# Reading a small helical binder against a DUF4919 protein

Target, a DUF4919 domain-containing protein from Alistipes: MAGSDGRDSWNEATKEKRYTEAYDALNSALKKTPATPHALSDALWIARELGRTNEEVQRLEWRLYALLTWISLLGEGSEQYPAVVVNVRDEYTFMYDYMGVRKVLGQQLIRKDDGIPYDKIDIEPLDTSDSKISEVWFDVSYPFTMLASPGHWAKKLTGETLTKDTAPENEPGVPSPGE

Starting binder, a 64-residue minibinder: MGFEDSVDEDIKGFDIDDPETRAFLEERVDAKLDHAAVLEGRGLIKEAKEFIKAAKKLRKRLNE

Structure prediction before any mutation:
């Protein structure tokens, strides 16, 4: 059972502008799962509304944008180089907080000929003077429950998986389990 | 307001009865609703309503 699936625990307080309560709930959630982009995004926005210190706001910014930058490293969101997400919720956070999207105009879930599921999301950019981007592509293999193609990420991350002894081990580039 | 011209969903090449597809789309329903709550809290009520409508439409398809 996922704890807040369907509704984040801070949603009601946020909608009713009870920001101290929402912020406390967000901080509790972030203690349990620190690397949650949408929670960091909400916390950052609410911290600004509450007038939290510059130091506190800056820490939230660094945490959030570090995660969003990691999402962008495998692809910037073009069809050729789709961004890669581990949670569906991260798509909206990535678009609104990292890419500068004003509005989502439509979404398509597409399985291309390679068998990989993609989200194609039609958008209106915030700054139309410098951006020609009208759509964003996400590789959603990972949230498609256990990587519907189990070898997909092994090939991308390990590239040079060599034949090994029959003993099961972590792939190169994956942390060894210690002992 | 523009009911159908915002966050609408199209599914190509997927069997909606496939359990993995259903799980993914249920998660997307939740993602839309959670994002709508954020938009509403930020005062973007029209945009929030569009995400809620899209989530309800997707949920209805999943329940057919």
């Amino acid at each position: 059972m996922a704890g807040s699936d369907g509704r984040d625990s801070w949603n009601e307080a946020t909608k009713e502008k009870r920001y101290t309560e929402a912020y406390d709930a967000l901080n509790s959630a972030l203690k349990k799962t620190p690397a949650t982009p949408h929670a960091l995004s909400d916390a950052l926005w609410i911290a600004r509304e509450l007038g939290r210190t510059n130091e506190e706001v800056q820490r939230l910014e660094w945490r959030l944008y570090a995660l969003l930058t990691w999402i962008s490293l495998l692809g910037e969101g073009s069809e050729q180089y789709p961004a890669v997400v581990v949670n569906v919720r991260d798509e909206y956070t990535f678009m609104y907080d990292y890419m500068g999207v004003r509005k989502v105009l439509g979404q398509q879930l597409i399985r291309k000929d390679d068998g990989i599921p993609y989200d194609k999301i039609d958008i209106e950019p915030l700054d139309t003077s410098d951006s020609k981007i009208s759509e964003v592509w996400f590789d959603v293999s990972y949230p498609f429950t256990m990587l519907a193609s189990p070898g997909h990420w092994a090939k991308k991350l390990t590239g040079e998986t060599l034949t090994k002894d029959t003993a099961p081990e972590n792939e190169p580039g994956v942390p060894s389990p210690g002992e | 307001m523009g009911f159908e011209d915002s966050v609408d969903e199209d599914i190509k090449g997927f069997d909606i009865d496939d359990p993995e597809t259903r799980a993914f789309l249920e998660e997307r329903v939740d993602a839309k609703l959670d994002h709508a709550a954020v938009l509403e809290g930020r005062g973007l009520i029209k945009e929030a309503k569009e995400f809620i409508k899209a989530a309800k439409k997707l949920r209805k398809r999943l329940n057919e």

Where do these two meet? On the target, the site combines a strand running from R102 to R111, helix residues such as V88, Y92, Y96, F144 and L147, and a loop near the start of the chain, G3 to D8. On the binder, helix 1 runs beside the strand, with D10 bonded to it backbone to backbone at Q107 and L109. Helix 2 crosses the middle, where F24 sits among V88, L109, V140, P143 and F144. Helix 3 adds F51, against Y92 and V104.

Both the structures and the effects on binding are computed, read from a structure prediction model's scoring of the interface, and none is measured. The starting binder is the first parent; a candidate replaces it only if it is predicted to bind better.

## V7I

Begin on helix 1, where the binder's V7 packs against the target's V104 and Q107. The mutation V7I adds one carbon. Would the V7I variant be expected to bind the target weaker than the parent, or stronger?

Probably neither; the two are predicted to be roughly equal, and the parent stays. I7 keeps V104 but loses Q107, while H35 gains contact with R89. One nonpolar side chain has replaced another of similar size, which may be why so little changes.

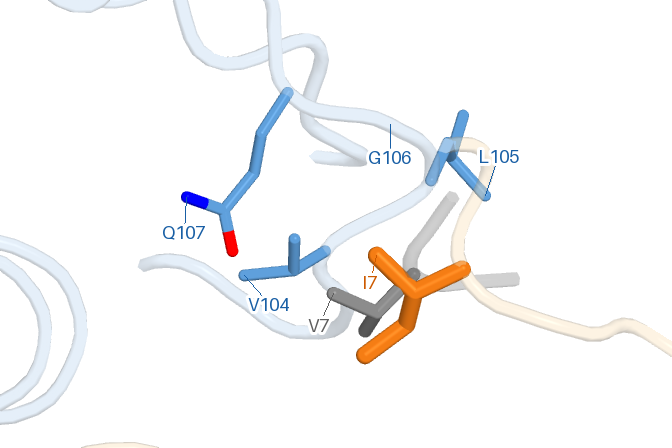
V7I, with the old side chain in gray, the new one in orange and the target's V104, L105, G106 and Q107 in blue. The close-ups each come from a single predicted structure, whose polar contacts are dashed; only those that persist from model to model count as bonds in the text.

## D10G + K32I

Now two charged residues go at once. D10 pairs with the strand through its backbone and also bonds to Q108; K32, on helix 2, packs on Y92 and hydrogen-bonds to Y92 and Q107. Is the D10G + K32I variant predicted to strengthen or weaken binding to the target?

Predicted to weaken it, and by a large margin, so the parent stays. The model settles on no reliable pose, so there are no new contacts to read. Both mutations remove side chains able to hydrogen-bond, a plausible cause, but the pair can't be separated.

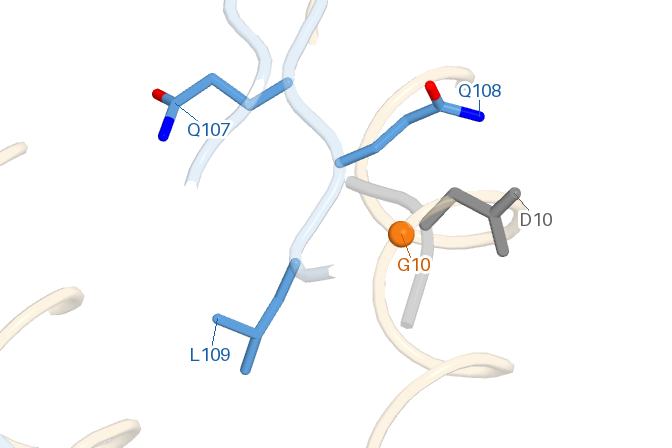
D10G laid onto the earlier design's pose, near the target's Q107, Q108 and L109.

## E9S + E50D

E9 only grazes Q107. E50, on helix 3, forms a salt bridge with the target's K103. How is predicted binding affected by E9S + E50D?

It isn't, really, and the parent is kept. S9 grazes Q108 instead, D50 holds no lasting contact, and K32 loses its packing on Y92. Aspartate keeps the negative charge on a shorter side chain, perhaps too short to hold K103. The salt bridge seems to matter little to this prediction.

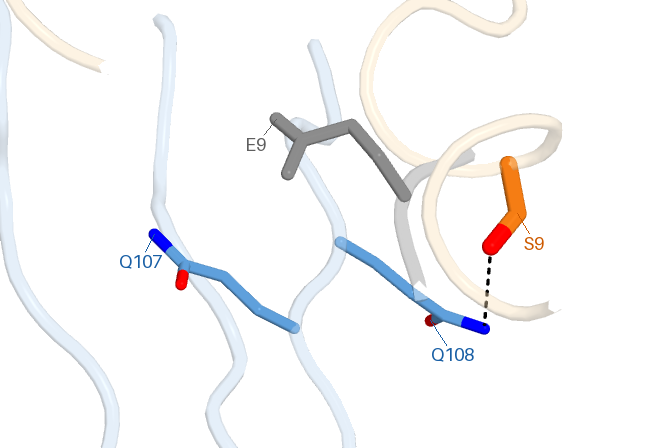
E9S, with the old binder laid onto the new pose, near the target's Q107 and Q108.

## E40P + E50H

The next candidate changes E50 again, together with E40, which packs on K15 from the middle of helix 2. Is predicted binding to the target worse or better with E40P + E50H?

Worse, so the parent remains. Neither new residue keeps a steady contact, and the whole pose shifts: F3 reaches V104 and G106, but D10 stops packing on Q108 and D34 loses D8. Proline tends to disrupt a helix, which may explain the shift, though histidine's share can't be ruled out.

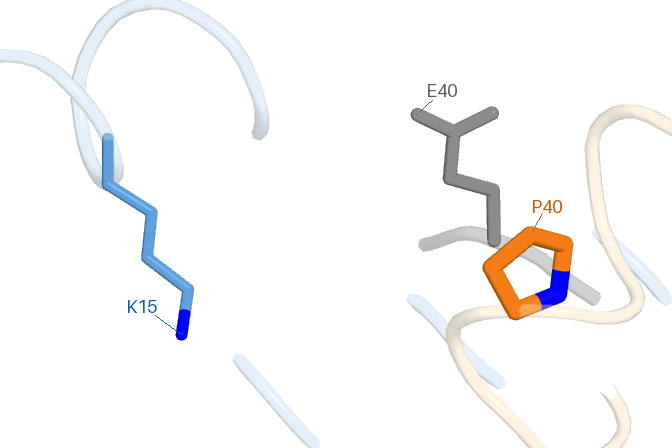
E40P, near the target's K15.

## D30A + R42E

Both of these lie on helix 2. D30 packs on G6; R42 packs on W45 and hydrogen-bonds to S41. One mutation removes a charge and the other reverses one. How does D30A + R42E change predicted affinity for the target?

It probably leaves it unchanged, and the parent stays. A30 rests on R7, while E42 still packs on W45 and now hydrogen-bonds to it. Contacts are swapped rather than lost, which may be why the pair is tolerated.

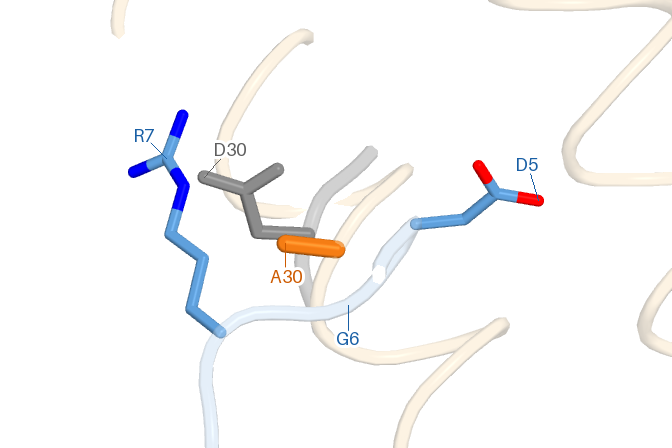
D30A, near the target's D5, G6 and R7.

## S6T

Back to helix 1. S6 faces the strand but only brushes V104, L105 and G106. The mutation S6T keeps the hydroxyl and adds a methyl group. Would the S6T variant be expected to bind the target weaker than the parent, or stronger?

Stronger, most likely, and S6T becomes the new parent. T6 now packs on G106, and nearby F3 settles against V104, G106 and Q107. F14 loses P117 and K32 loses its bond to Y92. The likely gain is a little extra bulk beside a glycine, which has no side chain of its own.

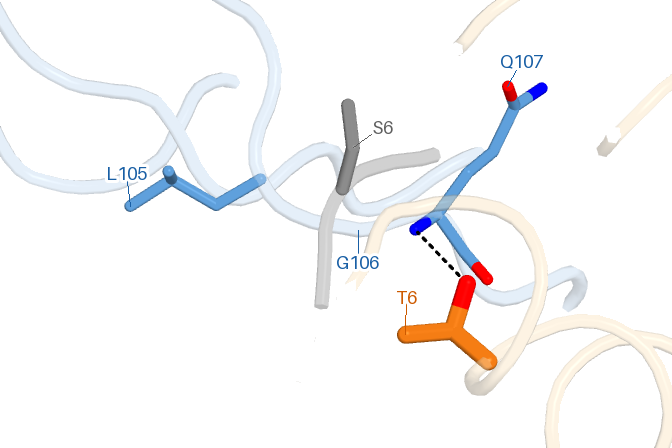
S6T, with the old binder laid onto the new pose, near the target's L105, G106 and Q107.

## F24Q + R28K

What happens in the middle of helix 2? F24 touches V88, L109, V140, P143 and F144. R28 packs on V88 and Q107 and forms a salt bridge with D119. Is the F24Q + R28K variant predicted to strengthen or weaken binding to the target?

Predicted to weaken it; the parent holds. Q24 keeps only F144 and adds L147. K28 retains the salt bridge, but D10 loses its backbone pairing with L109. A polar side chain suits this mostly nonpolar pocket poorly, a likely factor, though R28K may contribute.

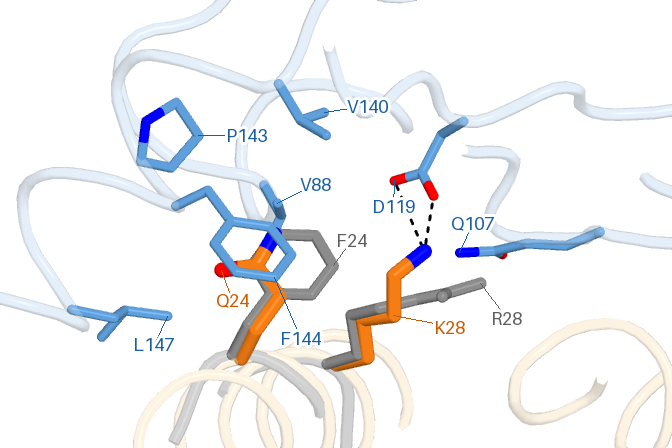
F24Q and R28K, near the target's V88, Q107, D119, V140, P143, F144 and L147.

## F24I

So try F24 alone, with the same five target neighbors, and keep the replacement nonpolar. How is predicted binding affected by F24I?

Negatively, and the parent is unchanged. I24 packs on F144 and L147 only. R28 and A31 both lose V88, and D10 again loses its backbone pairing with L109. Being nonpolar is apparently not enough here: isoleucine is smaller than phenylalanine and has no ring, so it probably fills the pocket less well.

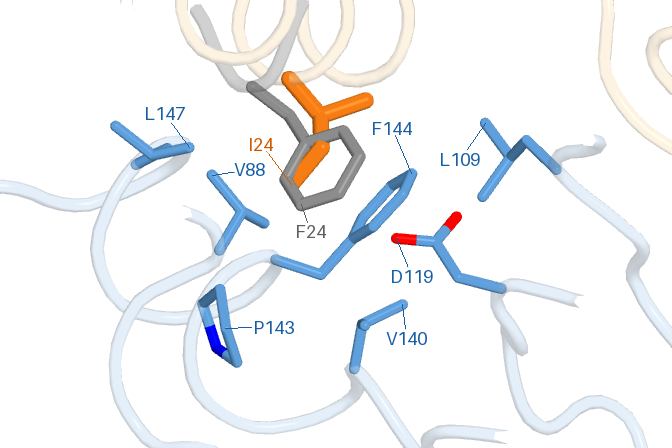
F24I, near the target's V88, L109, D119, V140, P143, F144 and L147.

## F3L + F14W

Two more phenylalanines change together. F3 packs on V104, G106 and Q107; F14, in the loop after helix 1, packs on L109, I110, R111 and F144. Is predicted binding to the target worse or better with F3L + F14W?

Neither; it is about the same, and the parent stays. L3 barely meets the strand, whereas W14 keeps every contact of F14 and adds a hydrogen bond to the backbone of L109. A loss at one site may offset a gain at the other, but the pair can't show that.

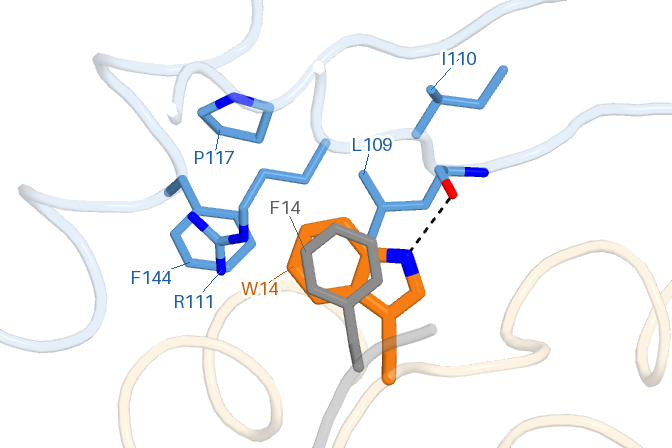
F14W, near the target's L109, I110, R111, P117 and F144.

## E40Y + F51Y

E40 packs on K15 and forms a salt bridge with it. F51 packs on Y92 and V104. Both become tyrosine. How does E40Y + F51Y change predicted affinity for the target?

It probably lowers it, so the parent is retained. Y40 hardly touches K15. Y51 keeps Y92 and gains a hydrogen bond to Y96, but loses V104. The lost charge pairing at K15 and the lost nonpolar contact at V104 are both candidates for the cause.

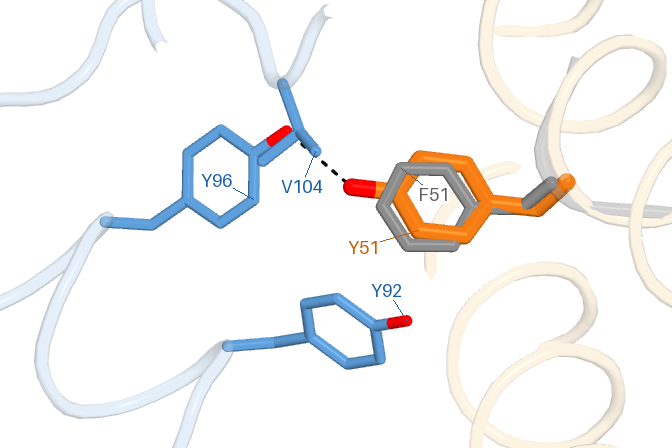
F51Y, near the target's Y92, Y96 and V104.

## T6F + V38R

If some bulk at position 6 fits, does more? T6 packs on G106, and V38 only brushes D42. Would the T6F + V38R variant be expected to bind the target weaker than the parent, or stronger?

Weaker, most likely; the parent stays. Yet both new residues gain contacts: F6 packs on V104, L105 and G106, and R38 forms salt bridges with D8 and D42. Meanwhile F3 loses V104, G106 and Q107. Perhaps the large ring at 6 crowds F3 out, though V38R is not cleared.

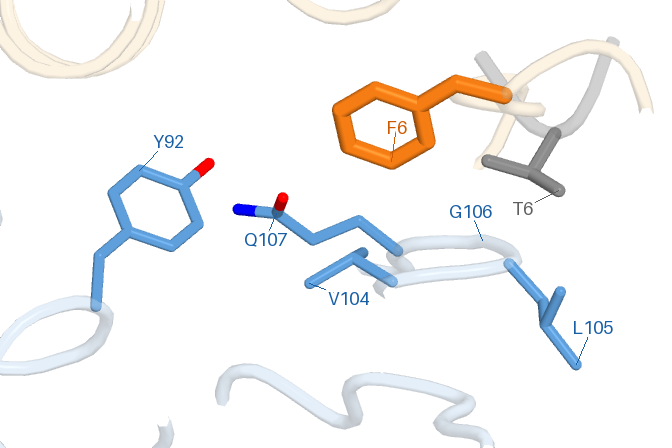
T6F, with the old binder laid onto the new pose, near the target's Y92, V104, L105, G106 and Q107.

## K32R + H35Q

On helix 2, K32 packs on Y92 and hydrogen-bonds to Q107, while H35 packs on Y92 and Y96. Is the K32R + H35Q variant predicted to strengthen or weaken binding to the target?

Predicted to strengthen it, so this candidate becomes the parent. R32 bonds to both Y92 and Q107 and still packs on Y92. Q35 keeps both tyrosines, and L39 and F51 now reach Y96. Arginine keeps the positive charge and can form more hydrogen bonds than lysine, a likely help, but H35Q may share the credit.

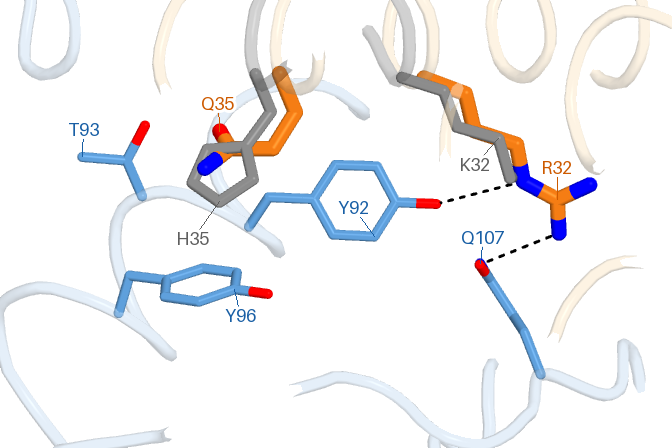
K32R and H35Q, near the target's Y92, T93, Y96 and Q107.

## L33T

L33 sits on helix 2 and packs on G3 in the target's loop. How is predicted binding affected by L33T?

It isn't, really; the parent stays. T33 only grazes S4 and G6. F3 gains L105 and A23 gains A148, while A31 loses V88. With just one glycine packed beneath it, the leucine probably had little to lose.

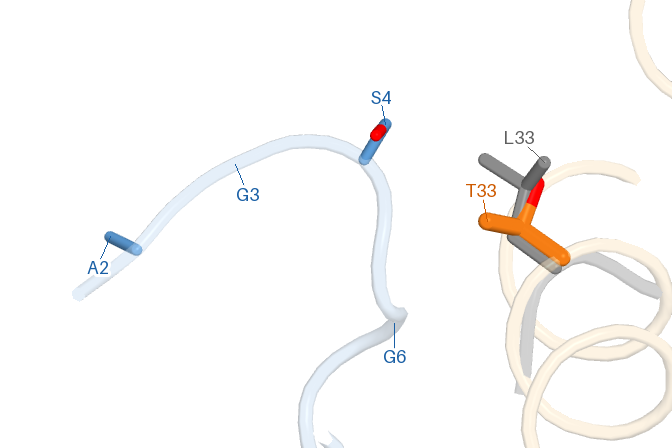
L33T, near the target's A2, G3, S4 and G6.

## F24R

Return to F24, still surrounded by V88, L109, V140, P143 and F144, and put a long, charged side chain there. Is predicted binding to the target worse or better with F24R?

Worse, and the parent holds. R24 keeps only F144. Around it, E27 and A31 lose V88 and R28 loses Q107. A positive charge is probably costly among so many nonpolar neighbors.

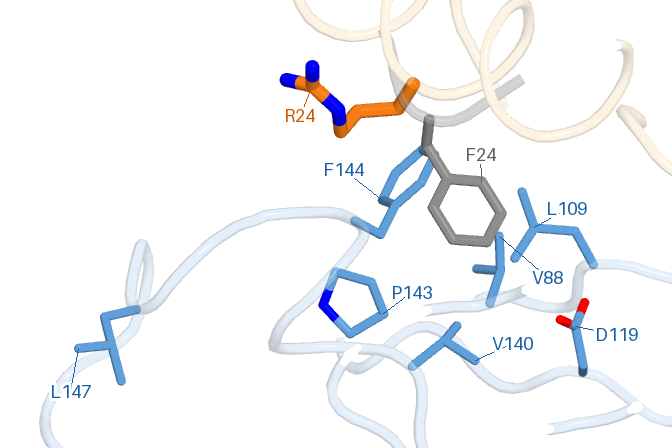
F24R, near the target's V88, L109, D119, V140, P143, F144 and L147.

## F3Y + E20M

F3 packs on V104, G106 and Q107, and E20 packs on F144 and A148. How does F3Y + E20M change predicted affinity for the target?

It probably lowers it a great deal; the parent stays. M20 keeps both of E20's contacts, but Y3 touches only L105. K12 gains backbone pairing with L109 and R111, while T6 and D10 lose their hydrogen bonds to the strand's backbone. Helix 1 seems to sit differently, perhaps because of tyrosine's added hydroxyl, though E20M isn't excluded.

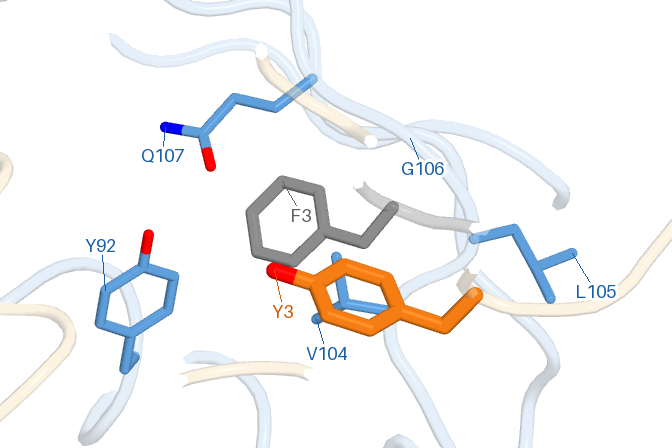
F3Y, near the target's Y92, V104, L105, G106 and Q107.

## G41L

Near the end of helix 2, G41 brushes T14, K15 and W45. Would the G41L variant be expected to bind the target weaker than the parent, or stronger?

Weaker, most likely, and the parent is kept. L41 does pack on Y19, W45, I46 and E49. But T6 loses its bond to the backbone of Q107, and E27 and D30 lose their salt bridges with R7. The added bulk may push the helix away from its better contacts.

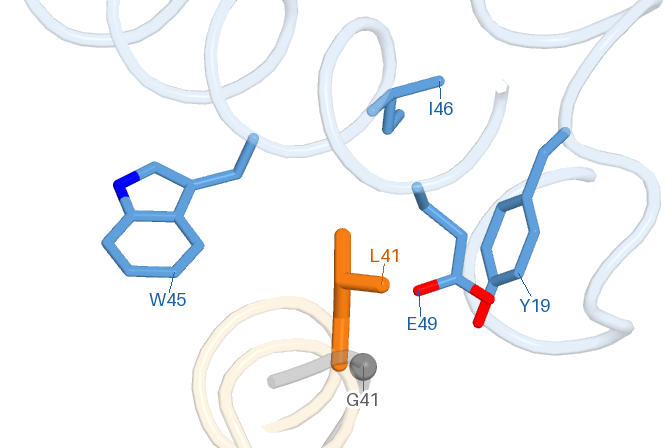
G41L, with the old binder laid onto the new pose, near the target's Y19, W45, I46 and E49.

## E20D + R28E

E20 packs on F144 and A148; R28 packs on Q107 and forms a salt bridge with D119. Is the E20D + R28E variant predicted to strengthen or weaken binding to the target?

Predicted to weaken it, so the parent remains. D20 keeps only A148. E28 hydrogen-bonds to Q107 but now sets a negative charge near the negative D119. That repulsion is the likelier problem, though E20D may add to it.

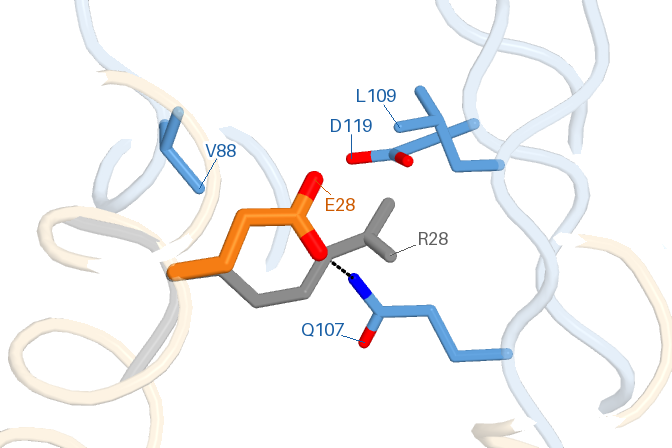
R28E, near the target's V88, Q107, L109 and D119.

## G2V

Last, the start of the chain, where G2 just brushes L105. How is predicted binding affected by G2V?

Negatively, and strongly; the parent stays. V2 packs on L105, but T6 loses both G106 and its bond to the backbone of Q107, and F3 loses Q107. The extra bulk probably disturbs how helix 1 rests on the strand.

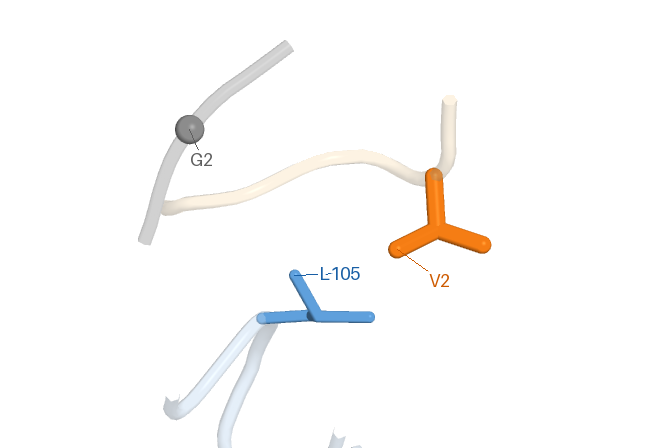
G2V, with the old binder laid onto the new pose, near the target's L105.

## The overall best

Which design is left standing? The one carrying S6T + K32R + H35Q, predicted to bind far better than the starting binder: MGFEDTVDEDIKGFDIDDPETRAFLEERVDARLDQAAVLEGRGLIKEAKEFIKAAKKLRKRLNE

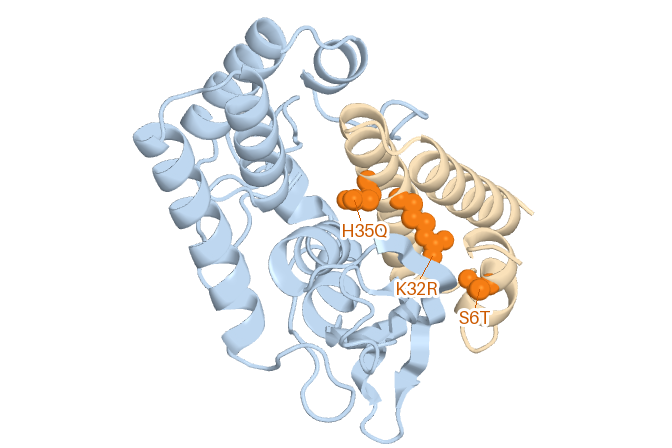
The whole final complex, with the target in pale blue, the binder in pale orange and the side chains that differ from the start as orange spheres.

## What this target wants from a binder

What do the predictions favor? At position 24, a phenylalanine: glutamine, isoleucine and arginine all fare worse among V88, L109, V140, P143 and F144, though glutamine came with a second mutation.

Along the strand, they favor a snug helix 1. Threonine at 6 suits G106; phenylalanine there, tested with V38R, does not. Bulk at position 2 is best avoided, as it is at 41 on helix 2. F3 is a sensible choice, but less certain, since leucine passed alongside F14W.

For charge, a positive residue at 28 faces D119, and a negative one looks unwise. Arginine at 32, beside Y92 and Q107, comes with a predicted gain shared with Q35. Keeping E40 near K15 and F51 near Y92 and V104 is reasonable, though each was tested only in pairs.

Positions 7 and 33 look tolerant, at least of the single changes tried. And a new contact is no guarantee: F6, L41 and V2 all gain some, while their candidates are predicted to bind worse.